Biochemist: The target is a Tox-ART-HYD1 domain-containing protein from Streptosporangiaceae, possibly just one domain of it, and the binder is a 94-residue minibinder.

Target: MDVTSDPQSGNPGNKYLSSAPRDDYQVFWHYTRFTSMMSILRGLRLYPSLRKRNGRDARYGDGQYVSDIKPGAMSDAQLSYWLVRAPEASGRFTHYVGINVAELEIIQGREHVFVIPGREALDLTGRVVSWGANDDPIPPGGVAPRFS

Starting binder: MKRKLSKTERRVERMDEVIEELAEKVYESDSSSSSSSSSEGSEEARREIERLINRALSVAIRFRLSGGDDEELLKEIEEVIKDMKKAVRELKSQ

Modelled complex:
């Protein structure tokens, strides 16, 4: 319901994307490679990291891993440091999908690393806010990524 | 009941195929670890292709949300497919 408290009292064009009214943490970013970003956007589904399959990618439990680092705020090397503690992670974090996590349970594992707990794929229908390259981010709320 | 793809669904599926071809040529072979990407021409070419692919993804997502009855969407799909096929041909010619 908080998305209805925008300053225009109206619909700023991002109502169905749940544009965060004043709460930047409602939108979290999943950083990944371009081809994975494409698969996520084509299926509108984000598969979880599972501890059984790869414990390093699921250190804080099964679920979808996202960050509060905004696209463009850090270089790929900085993202690699903060997200996996390795500044040279071979370009794993070159692209992003911005996700409105309103109404989802989300747990902070450590600084800049959050988990949406679960063992099933997360349905992103109505939740994608933005996506693009970290070094050339598309402004949020643009016409092309709207899902109204 | 058989899955029957509309003309627009077939065009979006073709668009997905071209997107994968472009991505394979640009991202998997062009590691971001090489020479710190100081070449401005190469980096600009990559970003141009990414913007084209982002436009295609946006069109595909809007198709799913619209249910496929938007004539402006059909025009955008055709324009994006045309532009992507041109980009693929240019990459093949090196």
């Amino acid at each position: 319901m908080d998305v209805t408290s925008d300053p225009q009292s109206g619909n700023p064009g991002n109502k169905y994307l749940s544009s965060a009214p004043r709460d930047d943490y409602q939108v979290f970013w999943h950083y990944t490679r371009f081809t994975s970003m494409m698969s996520i956007l084509r299926g509108l589904r984000l598969y979880p990291s599972l501890r059984k399959r790869n414990g390093r990618d699921a250190r804080y439990g099964d679920g979808q891993y996202v960050s509060d680092i905004k696209p463009g705020a850090m270089s790929d090397a900085q993202l690699s440091y903060w997200l996996v503690r390795a500044p040279e992670a071979s370009g794993r974090f070159t692209h992003y999908v911005g996700i409105n996590v309103a109404e989802l349970e989300i747990i902070q594992g450590r600084e800049h690393v959050f988990v949406i707990p679960g063992r099933e794929a997360l349905d992103l229908t109505g939740r994608v806010v933005s996506w693009g390259a970290n070094d050339d981010p598309i402004p949020p709320g643009g016409v092309a990524p709207r899902f109204s | 009941m058989k899955r029957k793809l509309s003309k627009t669904e077939r065009r979006v599926e073709r668009m997905d195929e071209v997107i994968e071809e472009l991505a394979e040529k640009v991202y998997e072979s062009d590691s971001s670890s090489s020479s710190s990407s100081s070449s401005e021409g190469s980096e600009e070419a990559r970003r141009e292709i990414e913007r084209l692919i982002n436009r295609a993804l946006s069109v595909a997502i809007r198709f799913r949300l619209s249910g496929g009855d938007d004539e402006e969407l059909l025009k955008e799909i055709e324009e994006v497919i045309k532009d992507m096929k041109k980009a693929v041909r240019e990459l093949k010619s090196q």

What is the site like?

Structural biologist: It spans a helical stretch of the target from F34 to G43, strand residues such as H95 and W131, and loops carrying D135, D136 and F147. All the structures and binding outcomes here are computed, and none is measured. Each mutant is compared with the parent, the best design so far.

Biochemist: Take binder mutations D16M and E20Y in helix 1, with R64I in helix 2.

Structural biologist: The starting design has no reliable placement on the target, so the old residues have no known partners. The modelled interaction gets weaker. The mutant is also unplaced, leaving no contacts to explain why.

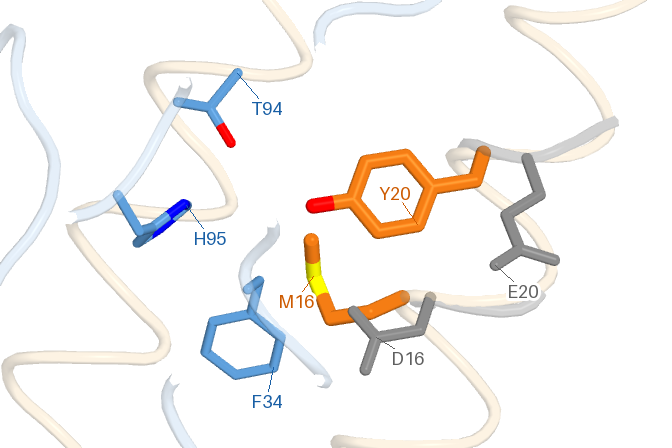
E20Y and D16M near target F34, T94 and H95, with the old binder laid onto the new pose, old side chains gray, new ones orange and target residues blue. In every panel, a dashed line is a polar contact in that particular model; some don't hold up in repeat predictions, and the text doesn't count them.

Biochemist: What about D16L and Y27F in helix 1, plus R51K in helix 2?

Structural biologist: Again there are no trustworthy contacts to start from. This set weakens the modelled interaction, and with the binding mode still uncertain, no single mutation can be blamed.

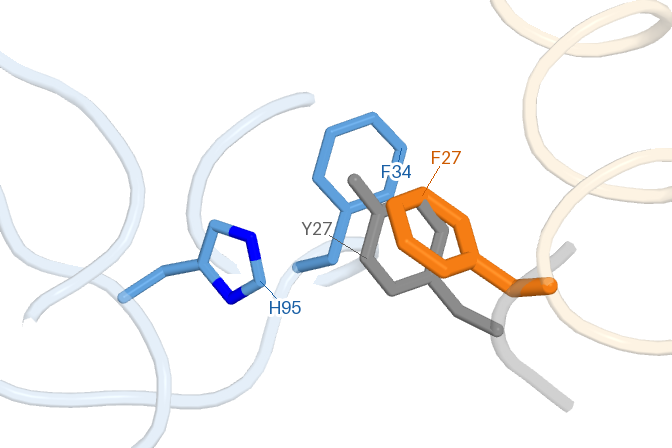
Y27F with target F34 and H95.

Biochemist: And R46F alone, in helix 2?

Structural biologist: Binder R46 has no assignable partner. The modelled interaction comes out weaker, and the binder still finds no definite position, so the cause is unclear.

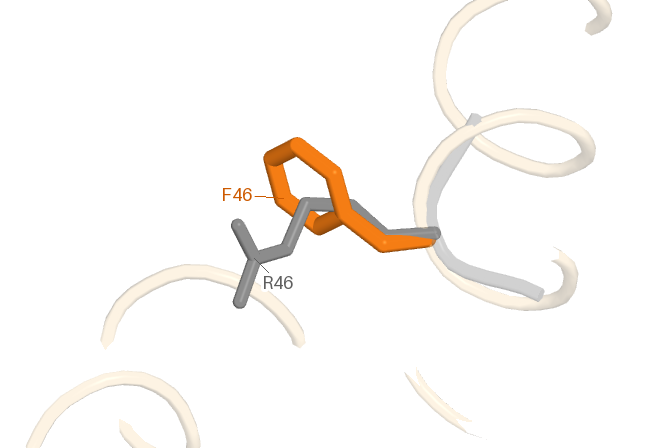
R46F, with the old binder laid onto the new pose and no target residue close enough to draw.

Biochemist: What does R64K do?

Structural biologist: Binder R64 likewise has no known contact. With lysine, the modelled interaction gets stronger. A credible pose appears, in which K64 hydrogen-bonds to the backbone of target R42. Its compact amino group may suit that spot better than arginine's broad tip. This mutant becomes the parent.

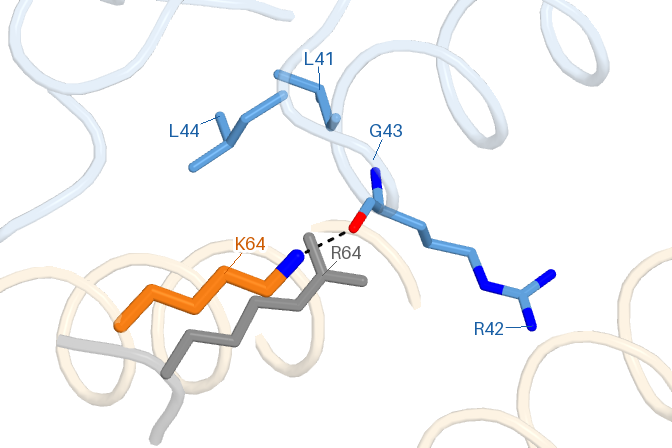
R64K with target L41, R42, G43 and L44.

Biochemist: How does R46F fare on this parent?

Structural biologist: Binder R46 makes no consistent contact with the target, yet the modelled interaction gets much weaker. The pose becomes unreliable. Contacts don't account for that, though arginine might support the binder's helix or its charge balance.

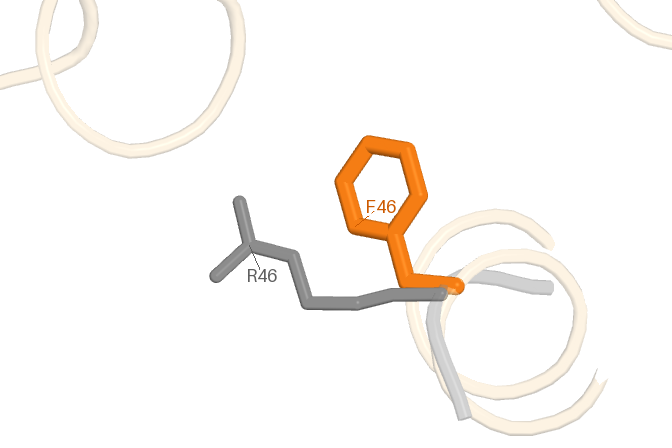
R46F, with the mutant laid onto the parent's pose and no target residue close enough to draw.

Biochemist: Next come I19M in helix 1 and R62H in helix 2.

Structural biologist: Binder I19 rests against target M38, while binder R62 lies near another positive charge, target K15. Together the mutations strengthen the modelled interaction. The binder shifts, with M19 still against M38 and H62 meeting target F147. Relieved repulsion or better packing could be responsible, but neither mutation is tested alone. Both carry forward.

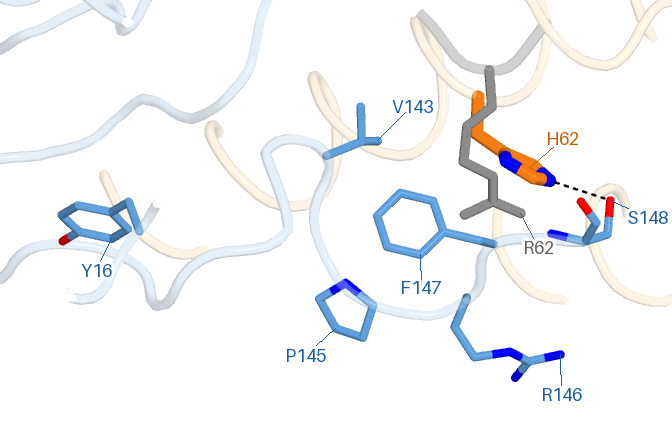
R62H with target Y16, V143, P145, R146, F147 and S148.

Biochemist: What happens with L57A, in helix 2?

Structural biologist: Binder L57 nestles among target M38, L41 and W131. The modelled interaction becomes far weaker, and the binder loses its defined placement. Alanine's methyl group is probably too small to fill that hydrophobic patch.

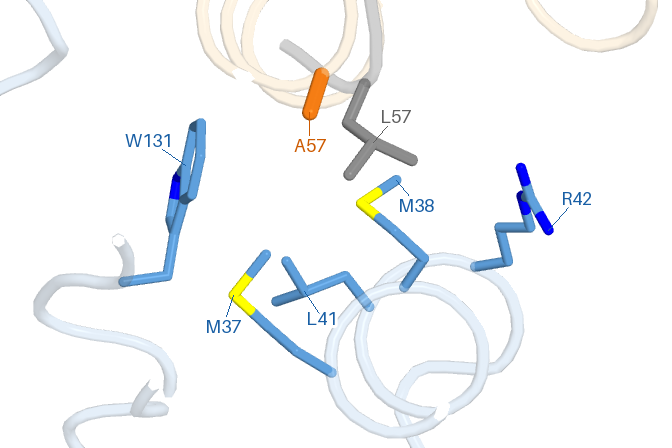
L57A with target M37, M38, L41, R42 and W131.

Biochemist: And E20Y together with L57V?

Structural biologist: Binder E20 lies along target R42 and forms a salt bridge with it, and L57 occupies the patch just described. The modelled interaction weakens sharply, leaving no dependable pose. Tyrosine lacks the charge and valine has less reach, so either could contribute.

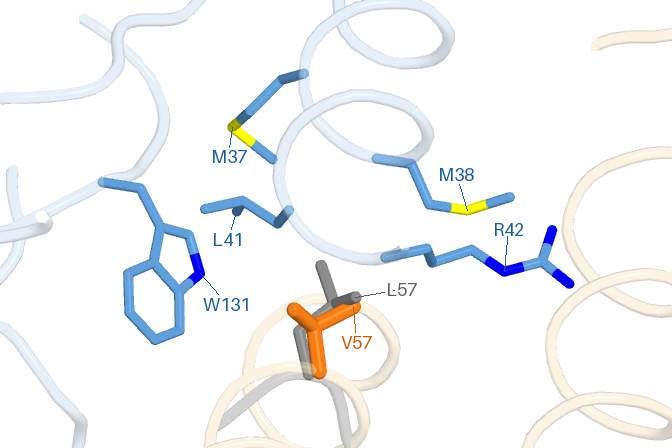
L57V with target M37, M38, L41, R42 and W131, the mutant laid onto the parent's pose.

Biochemist: What about E72M, over in helix 3?

Structural biologist: Binder E72 has no lasting target contact. The modelled interaction is essentially unchanged. Methionine finds no steady partner either, so the position seems peripheral, and the parent stays.

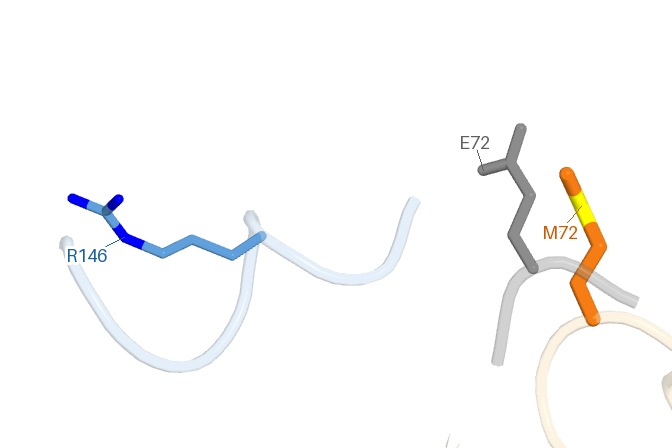
E72M with target R146.

Biochemist: And S33W, in the serine-rich loop?

Structural biologist: Binder S33 doesn't engage the target consistently. Tryptophan leaves the modelled interaction about the same. The pose moves, but the ring gains no stable contact, perhaps because the loop is flexible. The mutation is not kept.

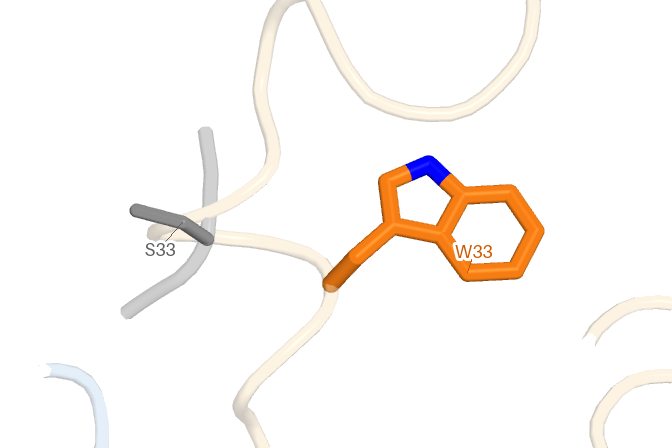
S33W, with the old binder laid onto the new pose and no target residue close enough to draw.

Biochemist: R47E reverses a charge in helix 2. What follows?

Structural biologist: Binder R47 forms a salt bridge with target D135. After the reversal, the modelled interaction is weaker. E47 holds no steady contact, and the binder also loses the hydrogen bond from E50 to target H95 and the salt bridge from R51 to target D136. The acidic loop probably repels glutamate, loosening this end of the helix.

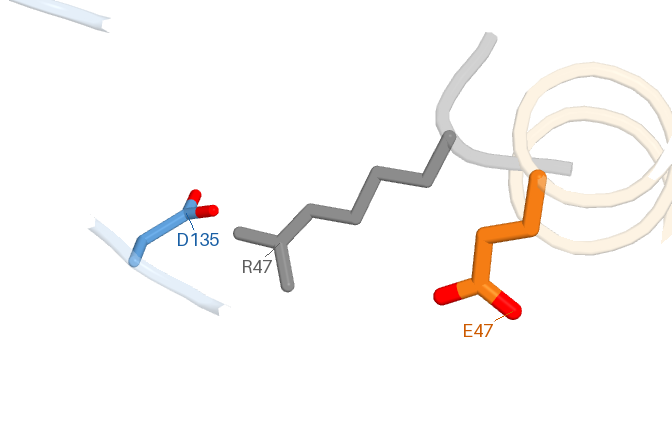
R47E with target D135.

Biochemist: How about Y27W with N54F?

Structural biologist: Binder Y27, in helix 1, touches target F34 and T35. Binder N54, in helix 2, sits against target W131 and hydrogen-bonds to it. The pair makes the modelled interaction weaker. W27 keeps the same neighbours, and F54 reaches target F34, M37, H95, W131 and G132 but cannot make the hydrogen bond. The wider contact may not repay that loss, though W27 could also be at fault.

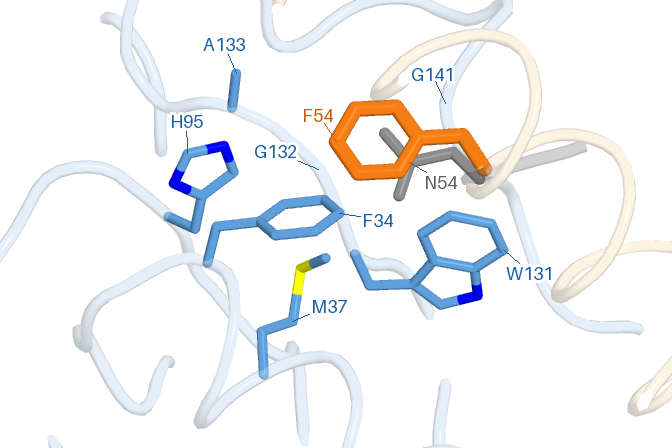
N54F with target F34, M37, H95, W131, G132, A133 and G141.

Biochemist: And Y27H with E76Y?

Structural biologist: Binder Y27 starts against target F34 and T35, while E76 in helix 3 has no regular partner. Here the modelled interaction gets far weaker. H27 keeps those neighbours, Y76 meets target F147, and binder D16 comes against target R42. But binder H62 leaves F147, and N54 loses its hydrogen bond to W131. Y76 may displace H62, or histidine may cover F34 less well; the effects can't be separated.

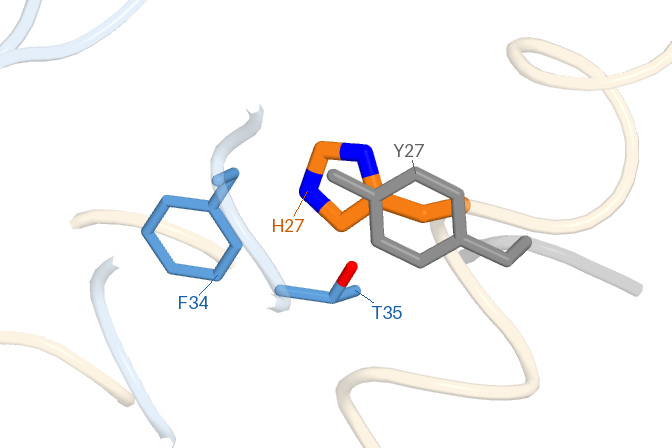
Y27H with target F34 and T35.

Biochemist: Now take D30E in helix 1, with S58A and A60H in helix 2.

Structural biologist: Binder S58 touches target W131, whereas D30 and A60 have no persistent contacts. The result is a stronger modelled interaction. H60 lies against target R42 and hydrogen-bonds to its backbone, A58 stays on W131, and binder K64 gains contact with target L44. E30 remains unengaged. Histidine's reach and a less polar surface against W131 are both plausible reasons, but the credit belongs to the set, which joins the parent.

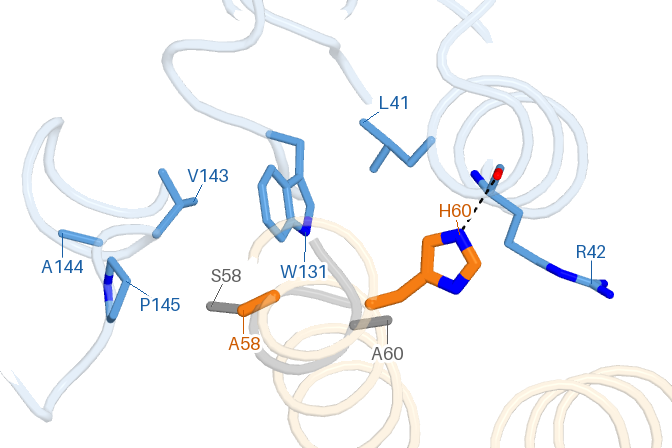
S58A and A60H with target L41, R42, W131, V143, A144 and P145.

Biochemist: What does E20D do?

Structural biologist: Binder E20 is salt-bridged to target R42. Shortening it makes the modelled interaction stronger. D20 keeps the bridge, binder D16 gains a backbone hydrogen bond with R42, and binder N54 reaches target G141, although binder R51 lets go of target D136. The shorter acid may let the helices seat more snugly. D20 is carried forward.

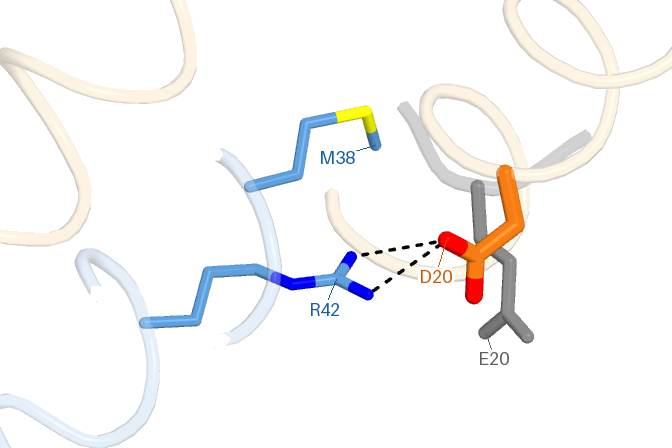
E20D with target M38 and R42.

Biochemist: And L57V by itself?

Structural biologist: Binder L57 now contacts target M38, L41, R42 and W131. With valine, the modelled interaction is much weaker. V57 reaches only L41 and W131. Binder R51 regains target D136, but R47 loses D135 and N54 leaves G141. Taken with the alanine result, this suggests the patch needs leucine's length, and valine is also less comfortable in a helix.

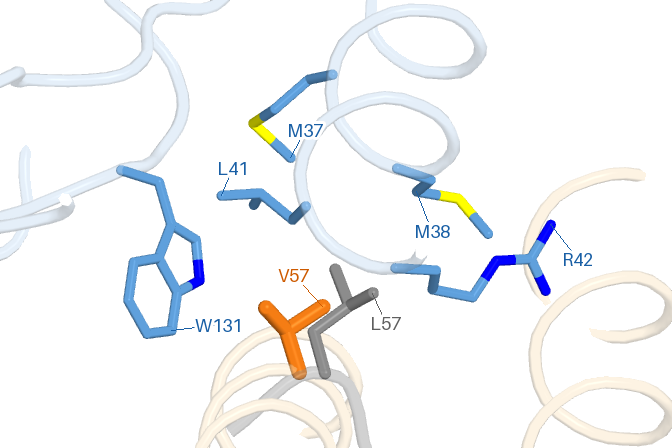
L57V with target M37, M38, L41, R42 and W131.

Biochemist: What about R46F in the present background?

Structural biologist: Binder R46 only grazes target D135. The modelled interaction weakens greatly. F46 has no steady partner, while binder N54 loses target G141 and binder L65 loses target F147. Phenylalanine fares worse on every parent tried, even where arginine makes no steady contact, so the cause is probably indirect.

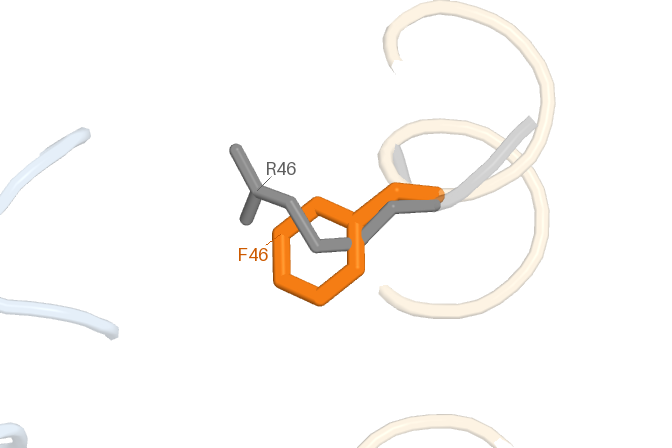
R46F, with the old binder laid onto the new pose and no target residue close enough to draw.

Biochemist: And R47K, which keeps the charge?

Structural biologist: Binder R47 forms salt bridges with target D135 and D136. Lysine gives a weaker modelled interaction. K47 merely touches D136, and although binder R51 bridges to that aspartate, N54 loses target G141. Since glutamate also does worse here, the loop seems to favor both a positive charge and arginine's broad guanidinium group.

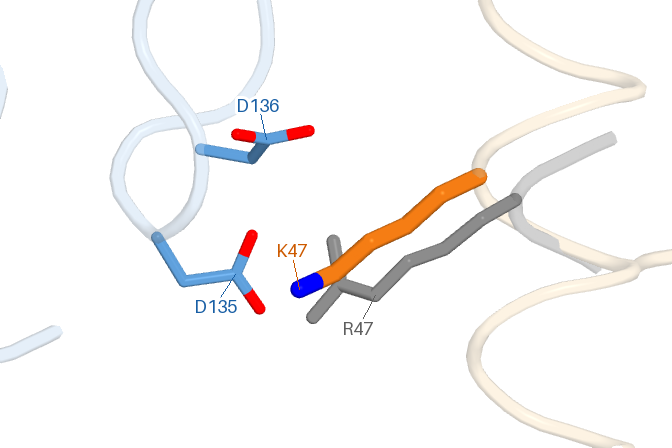
R47K with target D135 and D136.

Biochemist: Which design is best overall?

Structural biologist: The E20D mutant, which also carries I19M, D30E, S58A, A60H, R62H and K64 from the R64K mutation. Its predicted interaction is far stronger than the starting design's, with a confidently modelled interface.

Final binder: MKRKLSKTERRVERMDEVMDELAEKVYESESSSSSSSSSEGSEEARREIERLINRALAVHIHFKLSGGDDEELLKEIEEVIKDMKKAVRELKSQ

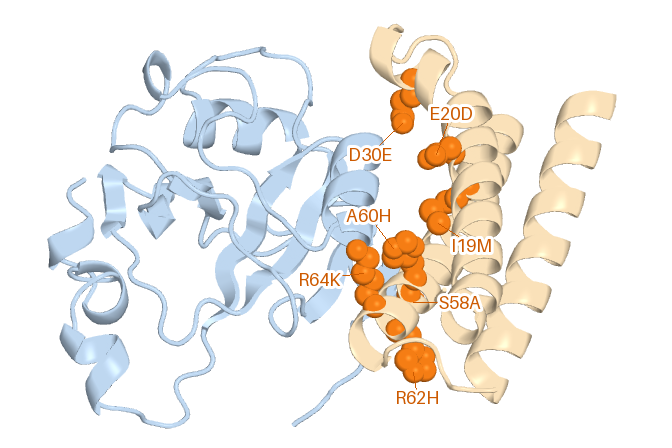
The whole final complex, with the target pale blue, the binder pale orange and side chains that differ from the start as orange spheres.

Biochemist: So what does this target want from a binder?

Structural biologist: The predictions favor a hydrophobic centre with well-fitted polar groups around it. Leucine at binder position 57 covers target M38, L41 and W131. Around it, binder M19, A23, Y27, I53, A58 and I61 meet that patch and target F34, and L65 meets target P145 and F147, though most of these are not tested singly.

Target R42 is the polar hub. It pairs with binder acids at 16 and 20, with aspartate preferred over glutamate at 20, while its backbone takes hydrogen bonds from binder H60 and K64. Target D135 and D136 favor arginine at binder position 47. Binder E50 and N54 supply hydrogen bonds to target H95 and W131.

The predictions argue against shrinking L57, putting lysine or glutamate at 47, or putting phenylalanine at 46. Replacing Y27 or N54 looks risky, on the evidence of combined mutations only, and hydrophobic residues at 33 or 72 bring no predicted gain.